Scientist: The target is AmmeMemoRadiSam system protein A, from the DPANN group: MNEKEKKELPKLARKAIEGFLKGEKVSYEKSKEKKGVFITLTKKGELRGCIGTLEPEEIHKAVVEKAIGAAFYDPRFEPVTEDELKDIQIEVSLLTKPEKCEIKDIKKGDGVIIKYGYQTATFLPQVWEDLKTKEEFMGHLCMKAGLEKDFWKTGKLKVQKYKAEKIKE

The starting design is a 75-residue minibinder: NEERRKELFNELLSKLKSLVESGEASEDEITRQLFKILSVAKGNKELMKELFEFIKQLDDEIRKIFRKVRKFFYV

Computed backbone of the complex, before any changes:
Amino acid sequence: MNEKEKKELPKLARKAIEGFLKGEKVSYEKSKEKKGVFITLTKKGELRGCIGTLEPEEIHKAVVEKAIGAAFYDPRFEPVTEDELKDIQIEVSLLTKPEKCEIKDIKKGDGVIIKYGYQTATFLPQVWEDLKTKEEFMGHLCMKAGLEKDFWKTGKLKVQKYKAEKIKE
Amino acid sequence: NEERRKELFNELLSKLKSLVESGEASEDEITRQLFKILSVAKGNKELMKELFEFIKQLDDEIRKIFRKVRKFFYV
């Protein structure tokens, strides 16, 4: 997907949100690529909604579905209203395929997935802005998965890392 | 199913209440409990509203932990 095509993704997300408010389905051409996609909505610099998937999906379909999810079905927030749209900024994150790695290979800026049996969790790369050390980041990630804070030090986790390419409106 | 999700949510919320009232729970224990509750409430507007209303009644310290946990809880 070239840079011109990527710049259209936030516009597609906005059209999906606008269409949903009007009870209309947005039309789009299918892309040739599949990736994990997250849609992040902010309002005046604060998180307003964030929905996505790590599983590769056709990018245009994922952008439309996850934009609607972030705007109207993120349970942390009230549904977006028409009056709010002018104040909302949209960011599309395209995720690389997660790669197996060791704890030592994790760097600031990585998205990280952990797994131990059925317990699993991920943090997007942006979480490093608030959990600035590996100790804090991995500790909270373990707790998000339902594990003890220090569990990542046991060597028992299966770990994957990924990158996110952010495309802002 | 939604009935079982609501039962689990109520159990986890009751556990959070007990942890807070004990005065002995560490920040880590409260953080883990909040992640669990958010995981169960995810995708259900009524459960999220119930959680927010409960958190509003708690001390500033717990509300700060919740805001941090909420910020990290994406999906």
């Amino acid at each position: 997907m070239n840079e011109k095509e990527k710049k259209e993704l936030p516009k597609l997300a906005r059209k999906a949100i606008e269409g949903f408010l009007k009870g209309e389905k947005v039309s789009y051409e299918k892309s040739k690529e599949k990736k994990g996609v997250f849609i992040t909505l902010t309002k005046k610099g604060e998180l307003r909604g964030c929905i996505g998937t790590l599983e590769p999906e056709e990018i245009h379909k994922a952008v439309v579905e996850k934009a609607i999810g972030a705007a109207f079905y993120d349970p942390r927030f009230e549904p977006v209203t028409e009056d709010e749209l002018k104040d909302i900024q949209i960011e599309v994150s395209l995720l690389t395929k997660p790669e197996k790695c060791e704890i030592k290979d994790i760097k600031k800026g990585d998205g990280v997935i952990i797994k131990y049996g059925y317990q699993t969790a991920t943090f997007l790369p942006q979480v490093w802005e608030d959990l600035k050390t590996k100790e804090e980041f991995m500790g909270h990630l373990c707790m998000k998965a339902g594990l003890e804070k220090d569990f990542w030090k046991t060597g028992k986790l299966k770990v994957q890392k990924y990158k996110a390419e952010k495309i802002k409106e | 199913n939604e009935e079982r999700r609501k039962e689990l949510f109520n159990e986890l919320l009751s556990k959070l209440k007990s942890l807070v009232e004990s005065g002995e729970a560490s920040e880590d224990e409260i953080t883990r409990q909040l992640f669990k509750i958010l995981s169960v409430a995810k995708g259900n507007k009524e459960l999220m509203k119930e959680l927010f209303e409960f958190i509003k009644q708690l001390d500033d310290e717990i509300r700060k932990i919740f805001r941090k946990v909420r910020k990290f809880f994406y999906v």

Where do they meet?

Colleague: All structures and outcomes here are computed, not measured. On binder helix 2, D28, T31, R32 and F35 surround target M143, with D28 and R32 forming salt bridges to target K149 and E148. On helix 4, R70 meets target R76, K71 pairs with target D130, and F72 rests against target F123, V127, D130 and L131.

Scientist: What do the binder substitutions D28Q, F52D and Y74F do?

Colleague: Computed binding goes down. F74, in the tail, settles against target P75 and R76, but neutral Q28 gives up the salt bridge to target K149. D52 on helix 3 finds no lasting partner.

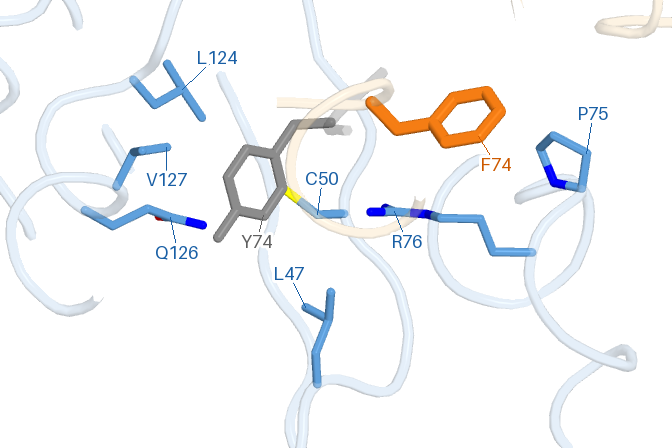
Y74F near target P75 and R76, with the old side chain gray, the new one orange and target residues blue. Dashes in these pictures mark polar contacts in a single prediction; some don't hold up in repeat predictions, and the text doesn't count them.

Scientist: And F35E with G43L?

Colleague: The modelled interaction gets much weaker, with no reliable placement for the binder. F35 lies against target M143 and K144, where burying a carboxylate is probably costly, though the loop substitution at 43 may contribute.

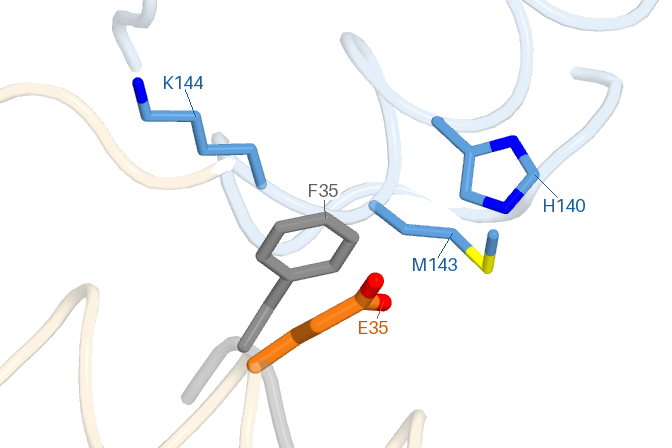
F35E beside target M143 and K144.

Scientist: How about R32A and K71Q?

Colleague: They are predicted to weaken binding. A32 still touches target M143 but cannot pair with target E148, and Q71 replaces the salt bridge to target D130 with a hydrogen bond. These acids seem to favor positive partners.

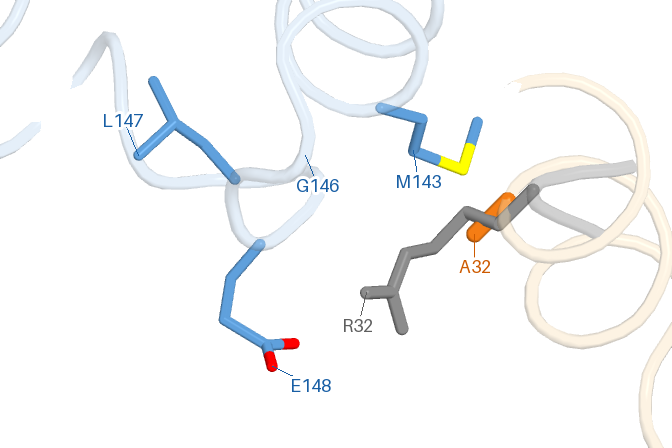
R32A near target M143 and E148.

Scientist: What happens with T31D, R32E and F35P?

Colleague: Computed binding falls sharply, and no dependable complex emerges. All three original residues touch target M143. Acids near target E148 and a proline within helix 2 could each disrupt this patch.

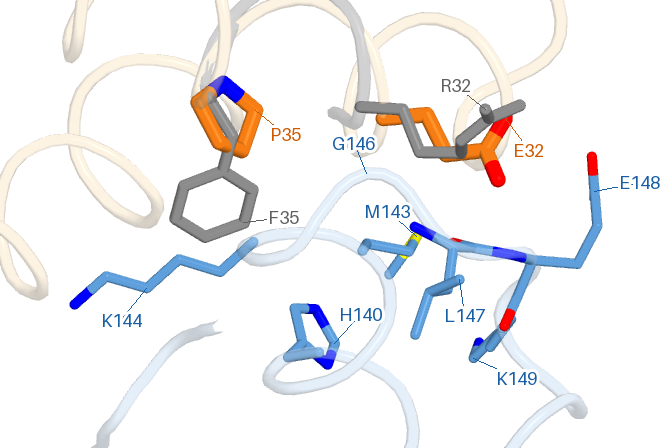
R32E and F35P near target M143 and E148, with the variant laid onto the earlier pose.

Scientist: And D28G, F35L and V75I?

Colleague: That set is far inferior by the score, and its position on the target is uncertain. Glycine cannot pair with target K149, and leucine may cover target M143 less well than a ring. The tail substitution's share is unknown.

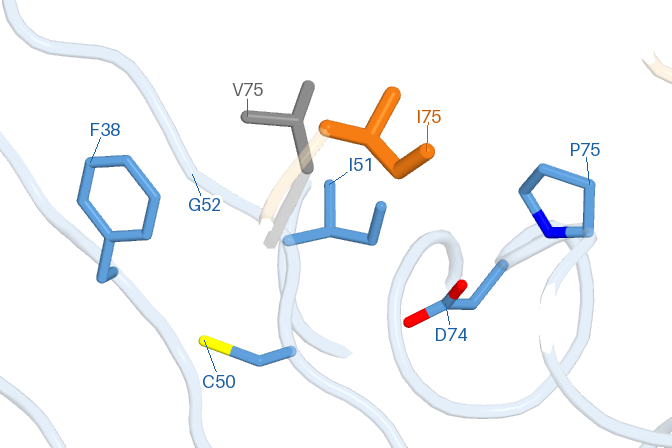
V75I near target F38, C50 and I51.

Scientist: What about L38F with F72L?

Colleague: The modelled interaction gets stronger, making this the incumbent, the design later rounds build on. L72 keeps target F123 and L131 and its backbone hydrogen bond to target K144, while exchanging target V127 and D130 for H140. Leucine may fit this hydrophobic patch better. F38 on helix 2 makes no persistent contact but could act indirectly.

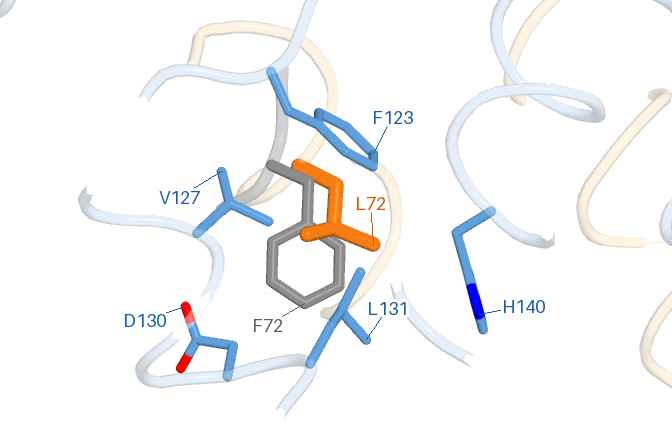
Binder F72L among target F123, L131 and H140.

Scientist: How do F35V and Y74I fare on that background?

Colleague: They are predicted to be very damaging, leaving no trustworthy binding arrangement. Branched side chains replace the rings that meet target M143 and K144 at one site and target P75 and R76 at the other, possibly leaving both poorly covered.

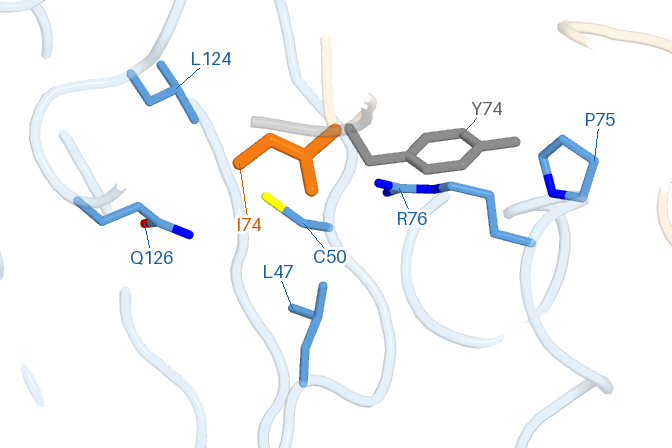
Y74I beside target P75 and R76.

Scientist: And K68N, K71Y and Y74Q?

Colleague: Computed binding goes down steeply. Helix 4 loses K68's contact with target H140 and K71's salt bridge to target D130, with Y71 meeting target L47 instead. Q74 only grazes the target, and V75 loses its backbone hydrogen bond to target L124, suggesting a displaced tail.

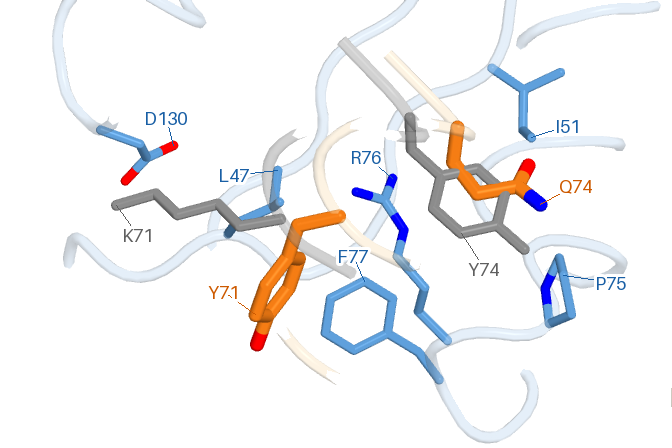
Y74Q and K71Y with target L47, R76 and D130.

Scientist: What comes of D28Q, R32I and G43Y?

Colleague: They are predicted to be tolerated, with no real change, so the incumbent stays. The salt bridges at 28 and 32 disappear, but Q28 hydrogen-bonds to the backbone of target K149, I32 touches target M143 and G146, and Y43 leans on target P75. These contacts may offset the loss.

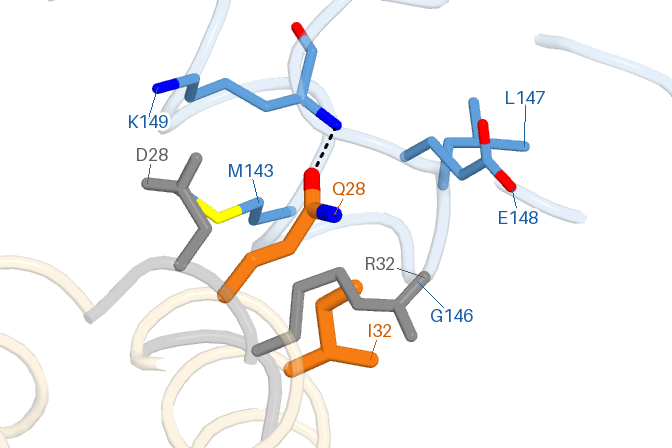
R32I and D28Q near target M143, G146 and K149.

Scientist: And F35W with V75M?

Colleague: The pair is inferior by the score. W35 additionally reaches target F123, but binder K68 and L72 leave target H140, perhaps displaced by the larger ring. M75 keeps the backbone hydrogen bond to target L124 while losing its packing there.

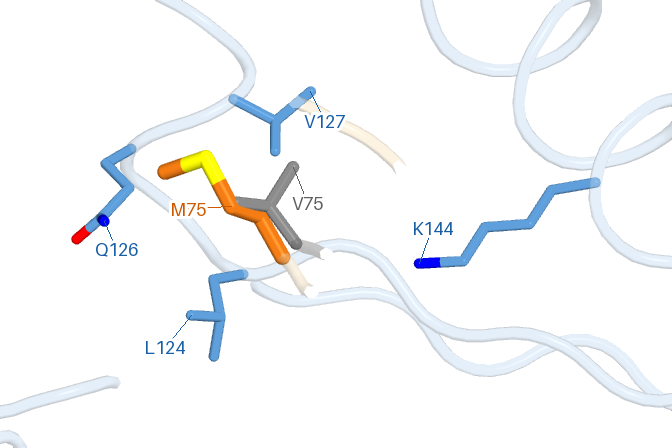
V75M beside target L124, Q126 and V127.

Scientist: What about F73W, Y74V and V75N?

Colleague: Computed binding holds about level, and nothing carries forward. W73 adds packing against target K144, V74 trades target P75 for L47, and N75 hydrogen-bonds to target Q126 while retaining the backbone link to target L124. Position 75 apparently accepts a polar side chain.

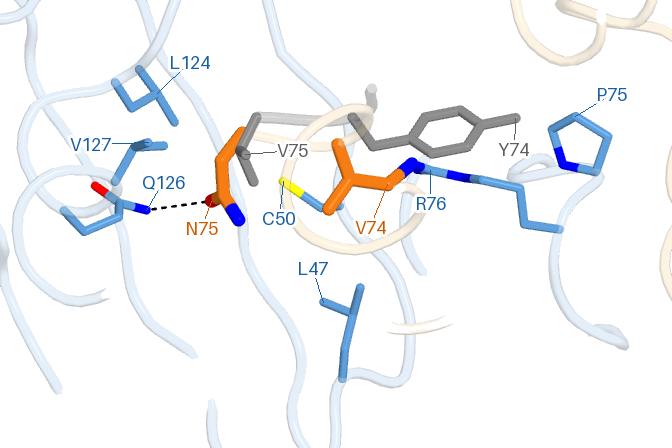
V75N and Y74V near target L47, L124 and Q126.

Scientist: How does R32Y with F35D compare?

Colleague: It is predicted to weaken binding greatly, with no convincing docked structure. Tyrosine cannot form the salt bridge to target E148, and aspartate probably suits the nonpolar side chain of target M143 poorly.

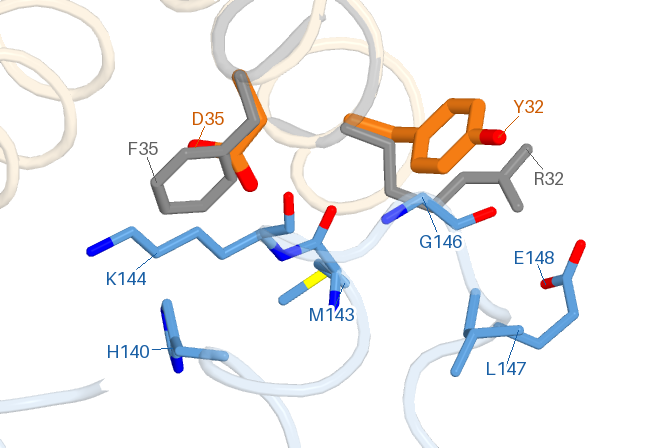
R32Y and F35D near target M143 and E148, with the variant superimposed on the earlier pose.

Scientist: And D28W, F73Y and V75I?

Colleague: The modelled interaction gets far weaker. W28 spreads onto target G139 and H140, but the backbone hydrogen bond from 73 switches from target K144 to R76, and I75 leaves target L124, Q126 and V127. Dislodging the tail may outweigh the added packing.

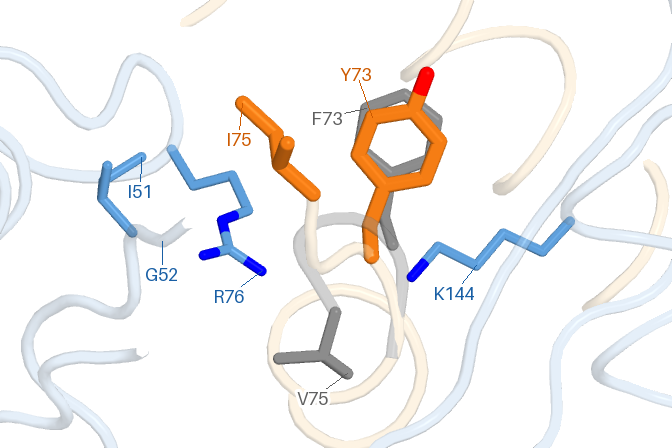
V75I and F73Y near target I51, R76 and K144, with the old binder laid onto the new pose.

Scientist: What do M48H, K49R and V75Q give?

Colleague: Computed binding goes up, and all three join the incumbent. On helix 3, H48 rests on target P75, which methionine only brushes, and R49 just reaches target E78. Q75 preserves the backbone bond to target L124 and lies against target Q126, a plausible neighbor for an amide. The credit cannot be divided among them.

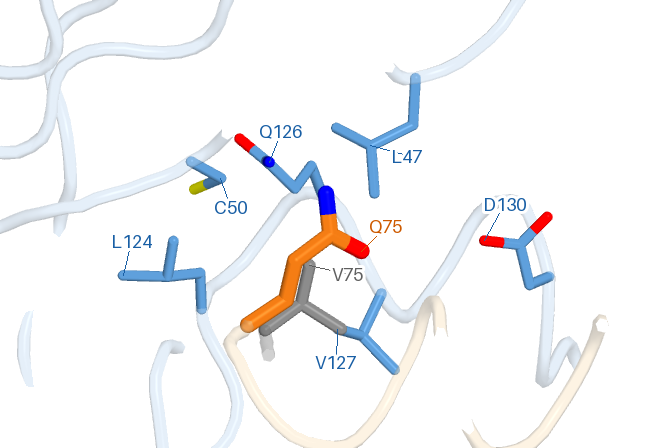
V75Q beside target L124 and Q126.

Scientist: And R32H, L72F and F73L?

Colleague: This round is far inferior by the score. H32 swaps the salt bridge with target E148 for a hydrogen bond to the backbone of target L147, and K68 leaves target H140. Positions 72 and 73 keep their contacts, so the size of the drop is not well explained.

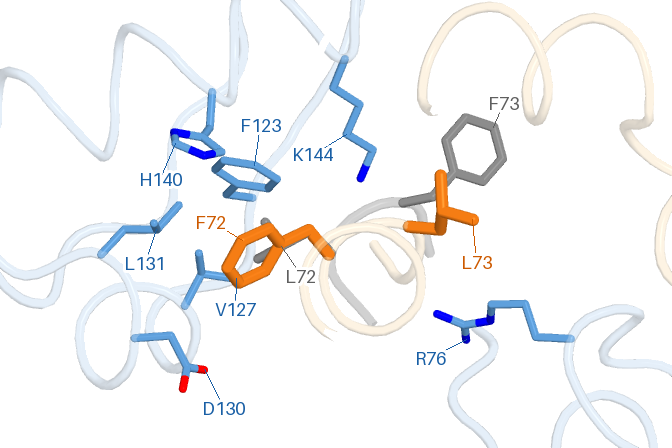
L72F and F73L near target F123, L131 and K144.

Scientist: How about R49H with F73D?

Colleague: They are predicted to be damaging. H49 loses touch with target E78, D73 lacks the backbone hydrogen bond to target K144, and neighboring Y74 moves off target P75 and R76. The ring at 73 may help position the tail.

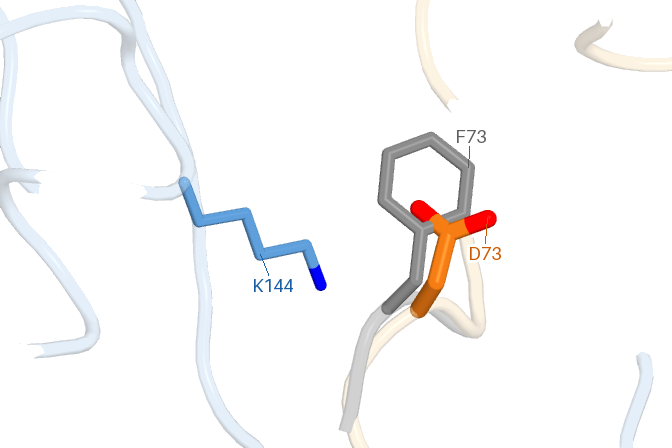
F73D beside target K144.

Scientist: And F35I with K68N?

Colleague: Computed binding drops a long way, and the binder's placement becomes unreliable. The ring against target M143 and K144 goes, as does the long lysine against target H140. Either loss could matter.

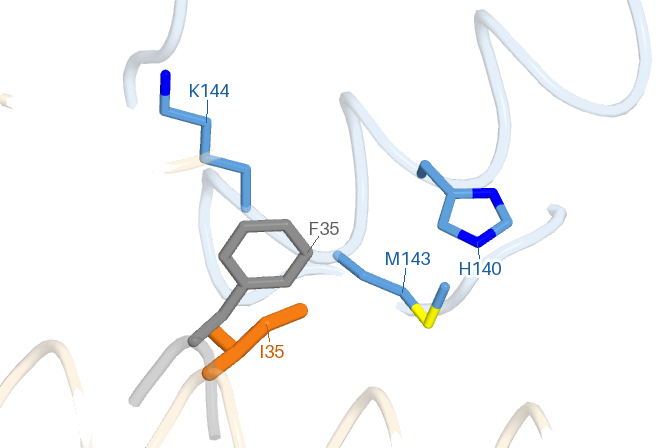
F35I near target H140, M143 and K144.

Scientist: What about R32K and K45R?

Colleague: They are predicted to strengthen binding, and both are kept. K32 preserves the contacts with target M143 and E148. On helix 3, R45 replaces lysine's salt bridge to target E78 with hydrogen bonds to the backbone of target F72, D74 and F77, and nestles against target P75 and P79. Binder R49 now pairs with target E78. Arginine's broad, hydrogen-donating tip plausibly explains the gain, although neither substitution is tested alone.

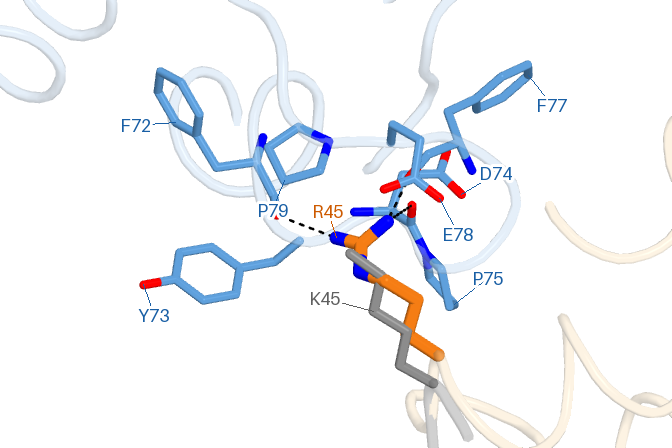
K45R among target F72, D74, F77 and E78.

Scientist: Which design is best overall?

Colleague: That one, which is far superior to the start by the score. It carries R32K, L38F, K45R, M48H, K49R, F72L and V75Q: NEERRKELFNELLSKLKSLVESGEASEDEITKQLFKIFSVAKGNRELHRELFEFIKQLDDEIRKIFRKVRKLFYQ

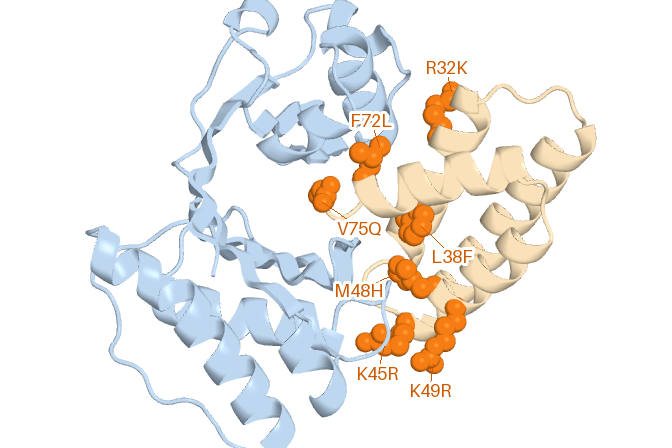
The final complex, with the target pale blue, the binder pale orange and side chains that differ from the start as orange spheres.

Scientist: So what does this target want from a binder?

Colleague: The predictions favor phenylalanine at 35 against target M143 and K144, and leucine at 72 against target F123, V127 and L131. Around them they favor complementary charges, with D28, K32, R49 and K71 facing target K149, E148, E78 and D130, although other contacts can apparently stand in at 28 and 32. Arginine at 45 suits the backbone around target D74 to F77, while H48 and Y74 cover target P75 and R76. Position 75 can be polar, with its backbone bonded to target L124.

They disfavor displacing the tail, breaking the backbone bond from 73 to target K144, and removing salt bridges without compensation. Above all, every variant replacing F35 does worse, and only the one with tryptophan keeps a credible complex. Because substitutions always come in groups here, each single-position preference remains an inference.